Engineer: The target is riboflavin synthase: MIIKTPNLFTSDLKKGDSIANNGCCLTISNINNDLLYYNIIKNTLNITTFKKLKKGDYLNVEKSLKLIDFIGGHLISGHITDIATIIKIKNYMNSKTIWFKPYHQSQMKYIIQKGSICIDGISLTIDKVYINKFSINLIPETIIKTSLASKKINQIVNIEVDLYTKIAVNTIEKLFFQ

The starting antibody Fv, numbered sequentially along each chain, is: VH: QVQLQESGPGLVAPSQSLSITCTVSGFSRTNYLDNWVRQPPGKGLEWLGMISGFGTKGYNSALKSRLSISKDNSKSQVFLKMNSLHTDDTARYYCARDENPYWDYWGQGTTLTVSS VL: DIVLTQSPASLSASVGETVTITCRASGNEDDFVAWYQQKQGKSPQLLVYYDDRLFDGVPSRFSGSGSGTQYSLKINSLQPEDFGSYYCQHEYKNTYTFGGGTKLEIK

Modelled complex:
Amino acid sequence: MIIKTPNLFTSDLKKGDSIANNGCCLTISNINNDLLYYNIIKNTLNITTFKKLKKGDYLNVEKSLKLIDFIGGHLISGHITDIATIIKIKNYMNSKTIWFKPYHQSQMKYIIQKGSICIDGISLTIDKVYINKFSINLIPETIIKTSLASKKINQIVNIEVDLYTKIAVNTIEKLFFQ
Amino acid sequence: QVQLQESGPGLVAPSQSLSITCTVSGFSRTNYLDNWVRQPPGKGLEWLGMISGFGTKGYNSALKSRLSISKDNSKSQVFLKMNSLHTDDTARYYCARDENPYWDYWGQGTTLTVSS
Amino acid sequence: DIVLTQSPASLSASVGETVTITCRASGNEDDFVAWYQQKQGKSPQLLVYYDDRLFDGVPSRFSGSGSGTQYSLKINSLQPEDFGSYYCQHEYKNTYTFGGGTKLEIK
């Protein structure tokens, strides 16, 4: 996979560095000016949106693993836990509500109303939670700054559930439901 | 091939309990929900309840006190139990696969008659 | 509890006509609507899901639409095989409700 990046994005990067692409951490295999090259293994293709990428698609790219870059949201590891399909979009004057259905229903135990979730690398607050689907409200700042607002129904996104929520749920399951 | 098939007692006396089994095949037992619905003769569809792939349940609020839904994923079976039957419970009972919120495959249904 | 009002309860139309069936929910915006066709003596079959998406294999003369609490199923250029009953279905907070049904008779 080859990505064209904004001006000077690659200036402090080298082969072997990790970059989040729509919330998925990938290792740079080569750099040529503003182009980043990645080798994507089959497992990563199977669990992420990269299977359906087309030439000219936009990605949210983020330099990973710098503590000063984590300000403004929950901590994001860059380890995708599932993909989700956009199943409904409601547009309002100053906001947008998007409904997502995770590919694996088991992910819903980690998706808690008013909790945090990372969608295509964007830290967001969970609005509504149903059995196998959840919603996000996009505020005007997020609509302007990200590719998420341009997504359409039936498109898929990468999701990463909140690490602290995952640890808490999994620990409780091991202690009380052996 | 996705298949659902209901089996039940056919005829039950009033005040007794109903037990219907839906036997399913051809789809993931954890990624789909299972629903129960009934249709009295000549009338519309009435949702009874559902069970998720991991055992979360929802019931029609008007019938909740009499209903119990369970499943056994190892046997690919879903169970509907209804207590305290009366003649108004006479209907055709269906199970359906649910992609939440839409039901793409339905069983053929089984008829329950509640009569003395 | 959500009340789902489907209208009309009965409808008679000729082959080639266009008909519309409506479904009104008793009001919130977090819902999902589907439409089913049931032919006499058969199980219901999915036509439309996620308010306006046509299920695979359903003829393009069927279409769903809606916003807020008002939803419609439209059948363009009726065919003889379109005779039967139609149901809207509403999903809200893991609870399903069906409309009362519409019996479509084709002359």

Analyst: All structures and binding effects here are computed, not measured.

Engineer: What happens with heavy G53Y plus light F32D, D51Y and N94L?

Analyst: Predicted binding is much weaker. In the starting template, light Phe32 lies against target Ile87, Lys88, Trp99 and Lys133, and light Asp51 pairs with target Lys88. Heavy Gly53 and light Asn94 hydrogen-bond to target Gln105 and Ile131, respectively. The variant cannot be placed reliably, so lost aromatic packing and charge pairing are only plausible causes.

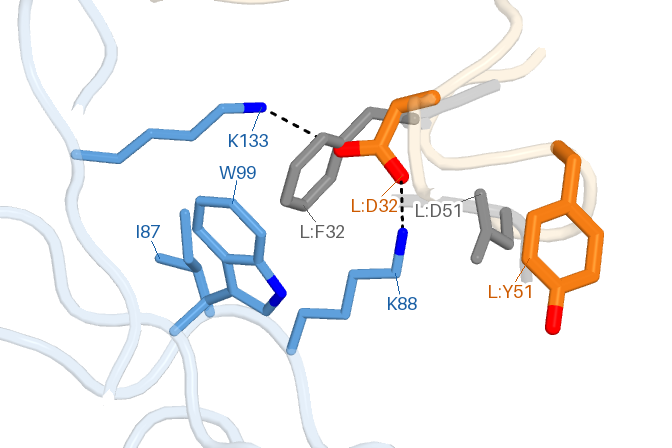
Light F32D and D51Y, with old side chains gray, new ones orange, and target Ile87, Lys88, Trp99 and Lys133 blue. In every panel, a dashed line is a polar contact in that particular model; the description keeps to bonds found in a majority of the models.

Engineer: And heavy P101L with light F32D?

Analyst: The calculation disfavors it. Its binding geometry is uncertain, but heavy Pro101 only grazes target Lys133 in the template, so I suspect light Asp32, which cannot cover target Trp99 as a ring does.

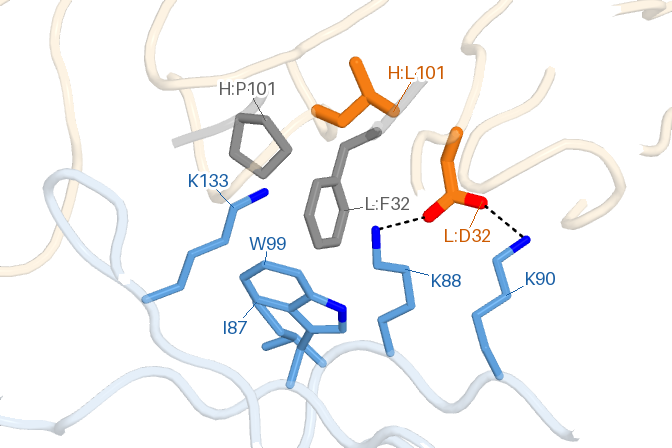
Light F32D and heavy P101L with target Lys88, Trp99 and Lys133.

Engineer: What about heavy L33R and G53A with light D51K and Y92M?

Analyst: They are predicted to impair binding severely. No dependable complex emerges. Possibly light Lys51 repels target Lys88, the aspartate's former partner, while heavy Arg33 brings charge where leucine meets the nonpolar target Ile131.

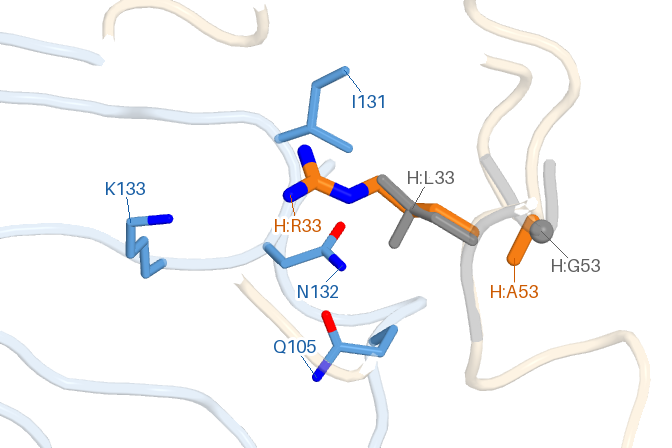
Heavy L33R and G53A near target Gln105 and Ile131.

Engineer: How does heavy E99Q fare with light F32D, R53P and E91V?

Analyst: It is strongly disfavored by the calculation. Besides the light Phe32 ring, this design removes two charges: heavy Glu99 pairs with target Lys101, and light Glu91 with target Lys133. Proline also cannot reproduce light Arg53's hydrogen bonds to target Ile87 and Asn154. Without a trustworthy structure, the blame stays unassigned.

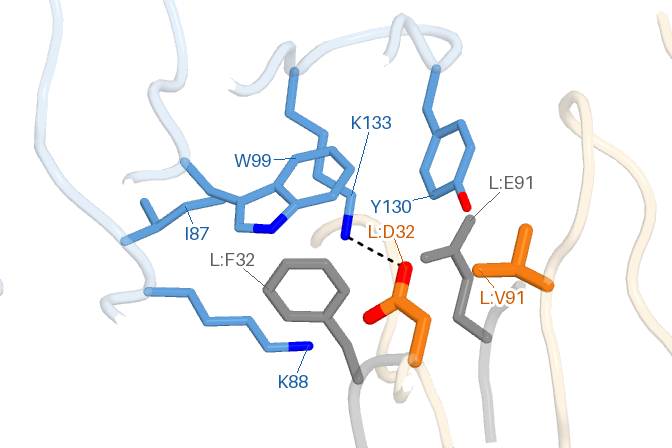
Light F32D and E91V beside target Trp99, Tyr130 and Lys133.

Engineer: And heavy T56D with light Y49N?

Analyst: Predicted binding is much stronger, and both substitutions enter the template. Local contacts don't explain it: heavy 56 touches target Ile131 before and after, and light 49, in the framework, makes no lasting contact. In the third heavy loop, however, Asp98 takes over the salt bridge to target Lys101 from heavy Glu99 and hydrogen-bonds to target Asn132. The benefit may be indirect.

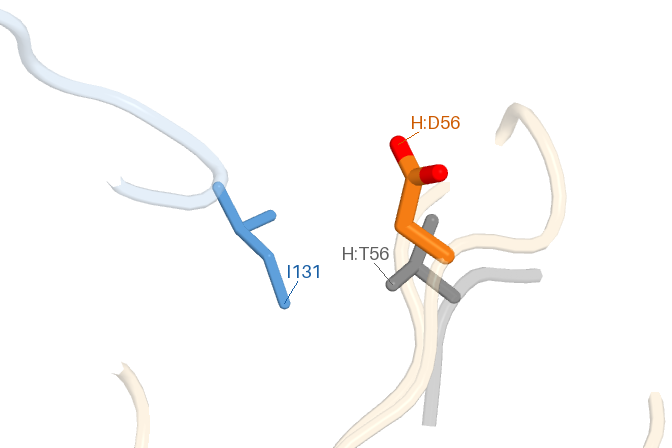
Heavy T56D beside target Ile131.

Engineer: What do heavy S52R and light Y92F do?

Analyst: They greatly weaken predicted binding. Light 92 stays marginal. Heavy Arg52 reaches target Ile131, which serine only brushes, and bonds to its backbone. But heavy Asp56 loses that residue, and heavy Asn31 loses its bond to target Gln105, suggesting that arginine disturbs its surroundings.

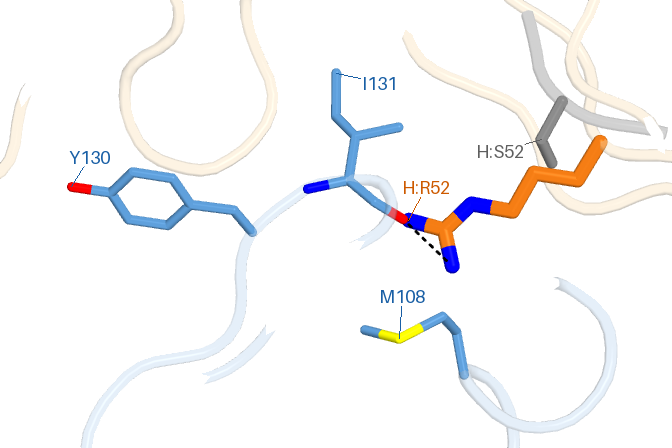
Heavy S52R near target Met108, Tyr130 and Ile131.

Engineer: What of heavy N31G and L33R with light D30E and F32P?

Analyst: The calculation heavily disfavors them. In the template, heavy Asn31 bonds to the backbone of target Tyr103 and Gln105, and light Asp30 pairs with target Lys128. Glycine lacks the bonding amide, and proline removes the light Phe32 ring and may distort its loop, though the variant's placement is too uncertain to tell.

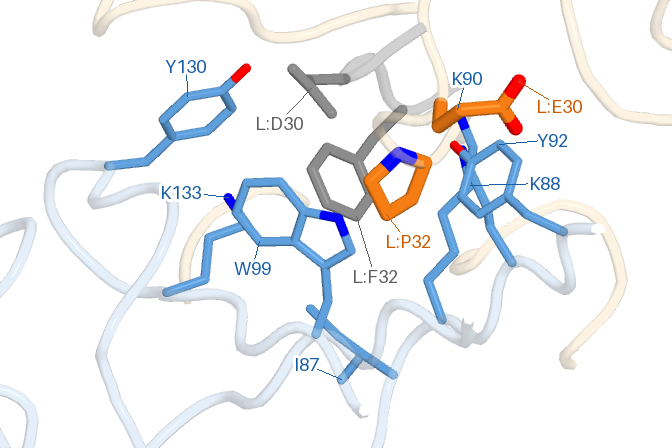
Light D30E and F32P, overlaid on the template's pose, near target Lys88, Trp99 and Tyr130.

Engineer: Suppose heavy D56Y and D98P join light Y92N and N94R?

Analyst: Predicted binding is weaker. Heavy Tyr56 adds contact with target Lys109, but heavy Pro98 gives up aspartate's links to target Lys101, Gln105 and Asn132. Light Arg94 still touches target Ile131 without asparagine's bond to its backbone. Those polar losses probably outweigh the added packing.

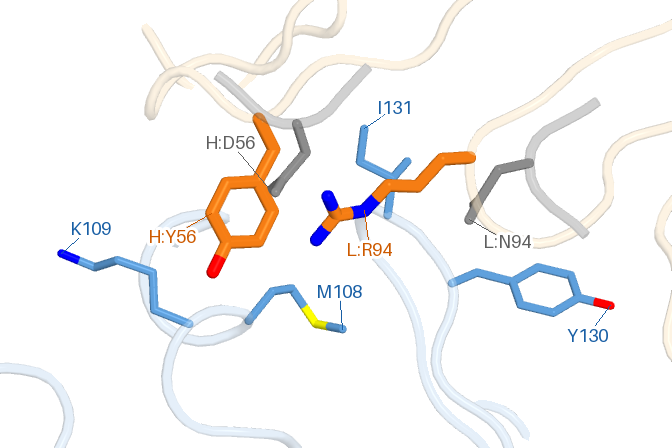
Heavy D56Y and light N94R with target Lys109, Tyr130 and Ile131.

Engineer: And heavy Y32L and L33M with light F32A and Y92H?

Analyst: This design is predicted to impair binding greatly. Heavy Met33 engages target Gln105 and Ile131 more closely, but light Ala32 scarcely reaches target Lys88 and abandons target Trp99, Tyr130 and Lys133. A methyl group seems too small for the ring's place. Heavy Asn31 also loses its bonds to the target backbone.

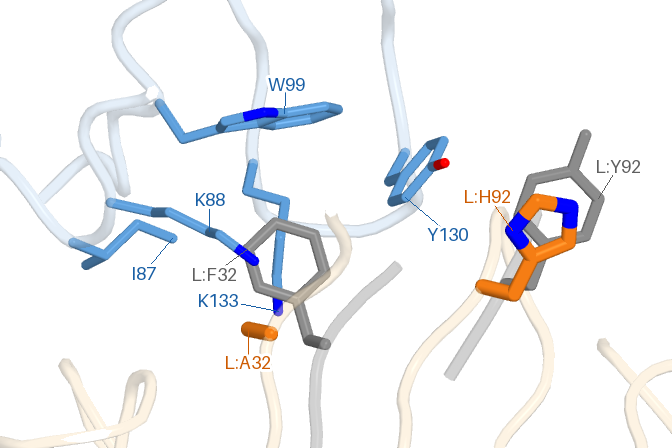
Light F32A and Y92H near target Lys88, Trp99 and Tyr130.

Engineer: How about heavy T30P and D98E?

Analyst: Predicted binding is essentially unchanged, so the template stays. Unlike threonine, heavy Pro30 rests against target Tyr103 and His104 and forms a backbone bond with target Gln105. Heavy Glu98 keeps the bridge to target Lys101 but drops aspartate's hydrogen bonds. Gains and losses may cancel.

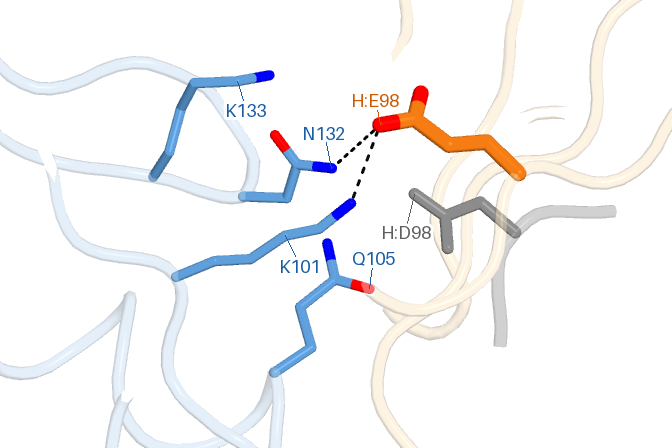
Heavy D98E with target Lys101, Gln105 and Asn132.

Engineer: What comes of heavy E99M with light D30S, F32N and N94I?

Analyst: Much weaker predicted binding. Light Ser30 lets go of target Trp99, Lys128 and Tyr130, and light Asn32 offers a hydrogen bond to target Lys88 in place of broad packing. Light Ile94 loses the bond to target Ile131. The antibody shifts and light Asp31 picks up target Lys128, apparently without compensating.

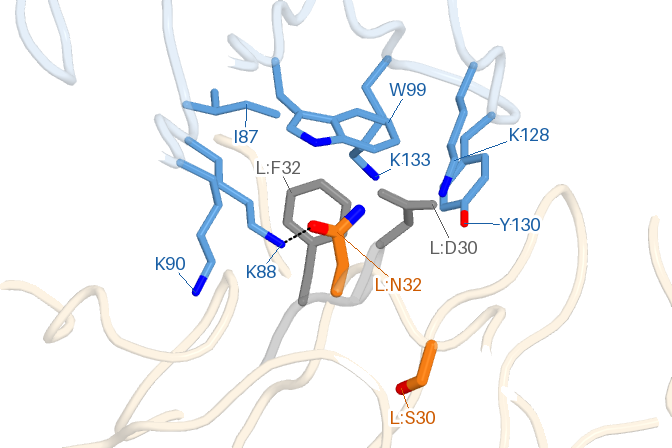
Light F32N and D30S near target Lys88, Trp99 and Lys128.

Engineer: And heavy D56W and E99H with light E91D and N94Y?

Analyst: These are disfavored by the calculation. Heavy Trp56 extends to target Met108 and Lys109. Light Asp91 keeps the bridge to target Lys133 but, being shorter, leaves target Tyr130, and light Tyr94 packs without bonding to target Ile131. Extra bulk seems a poor exchange for those interactions.

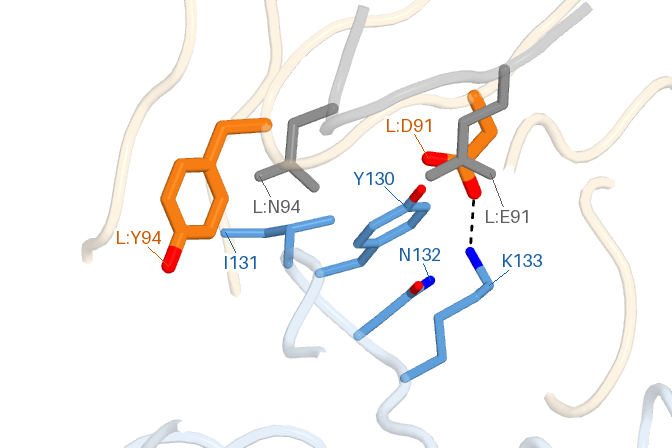
Light N94Y and E91D beside target Tyr130, Ile131 and Lys133.

Engineer: What about heavy N31Y, S52D and F54Y with light D30E?

Analyst: Predicted binding falls sharply. Heavy Tyr54 adds a bond to target Ser106, but heavy Tyr31 trades hydrogen bonds for packing, and light Glu30 retains only target Lys128. The antibody moves, separating heavy Asp98 from target Lys101 and Asn132. Keeping the charge at light 30 may not preserve the fit.

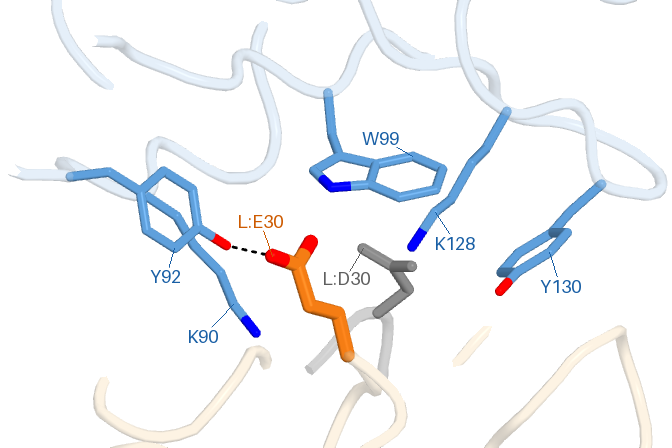
Light D30E near target Trp99, Lys128 and Tyr130.

Engineer: And heavy F54R, D98Q and P101M with light D30W?

Analyst: The calculation strongly disfavors this design. Heavy Gln98 and light Trp30 are neutral and forfeit their salt bridges to target Lys101 and Lys128, a likely cost even though light Asp31 takes up the latter. Heavy Arg54 leaves target Gln105 and Ser106 for the like-charged target Lys109.

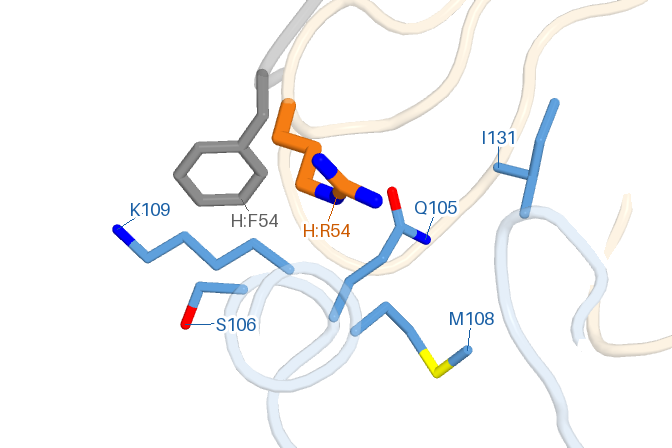
Heavy F54R with target Gln105, Ser106 and Lys109.

Engineer: How do heavy T30P and F54D fare with light D31G and R53Q?

Analyst: They are predicted to improve binding, and all join the template. Heavy Pro30 again meets target Tyr103 and His104. Heavy Asp54 keeps phenylalanine's contacts and accepts a hydrogen bond from the backbone of target Ser106. Light Gln53 exchanges target Asn154 for target Ile153 and a bond to target Ile87. Together these may outweigh light Gly31's loss of target Lys88.

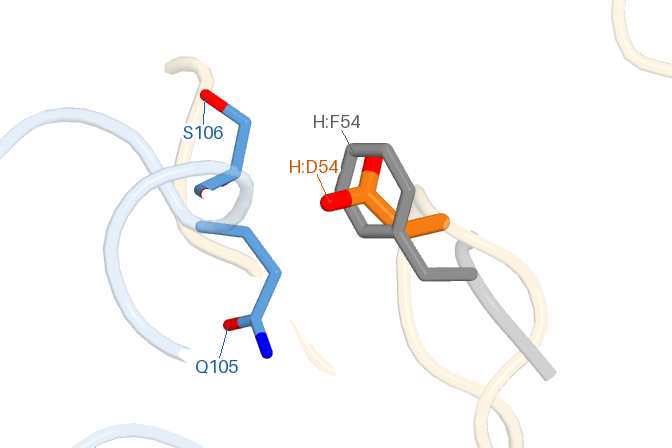
Heavy F54D beside target Gln105 and Ser106.

Engineer: What about heavy S52Y, D54Y, N100E and P101V?

Analyst: The calculation favors them, making this design the template. Where serine touches only target Gln105, heavy Tyr52 also spans target Met108, Ile131 and Asn132, a mixed surface that plausibly suits a polar aromatic. Heavy Tyr54 touches target Ser106 without the hydrogen bond, and heavy 100 and 101 remain peripheral. Heavy Tyr52 is the likeliest contributor, though no design isolates it.

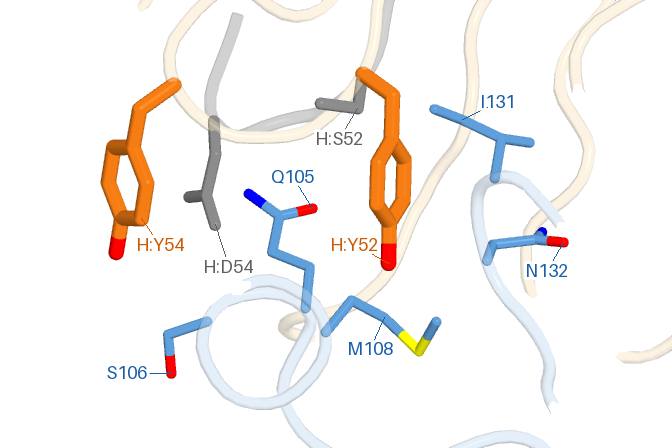
Heavy S52Y and D54Y with target Gln105, Ser106, Met108 and Ile131.

Engineer: Which design is best overall?

Analyst: That one, with predicted binding far stronger than at the start. It carries heavy T30P, S52Y, F54Y, T56D, N100E and P101V, and light D31G, Y49N and R53Q: VH: QVQLQESGPGLVAPSQSLSITCTVSGFSRPNYLDNWVRQPPGKGLEWLGMIYGYGDKGYNSALKSRLSISKDNSKSQVFLKMNSLHTDDTARYYCARDEEVYWDYWGQGTTLTVSS VL: DIVLTQSPASLSASVGETVTITCRASGNEDGFVAWYQQKQGKSPQLLVNYDDQLFDGVPSRFSGSGSGTQYSLKINSLQPEDFGSYYCQHEYKNTYTFGGGTKLEIK

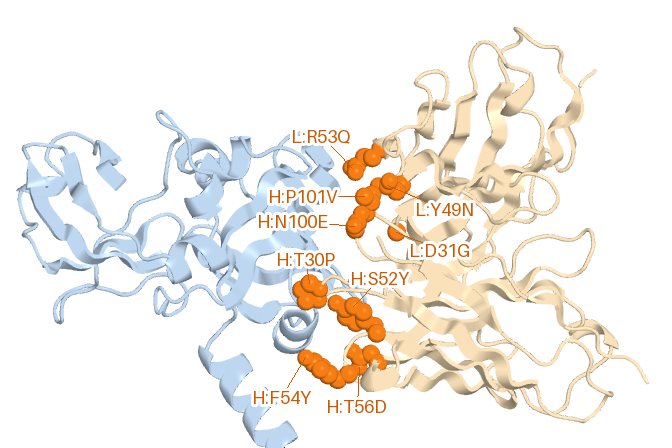
The final complex, with target pale blue, binder pale orange and substituted side chains as orange spheres.

Engineer: What does this target want from a binder?

Analyst: The predictions favor acids facing its lysines: light Asp30 at target Lys128, light Asp51 and Asp52 at target Lys88, light Glu91 at target Lys133, and heavy Asp98 at target Lys101, where glutamate also appears tolerable.

They also favor rings: light Phe32 against target Trp99 and Tyr130, heavy Tyr52 across target Met108 and Ile131, and heavy Pro30 beside target Tyr103 and His104. Amides suit heavy 31 and light 53, which bond to the target backbone, and light 94 beside target Ile131. Heavy 54 appears more permissive.

They argue against replacing light Phe32 or Asp30, neutralizing heavy 98, placing charge at heavy 33 or 52, and adding bulky aromatics at heavy 56. Since every design combines substitutions, each single-position preference remains an inference.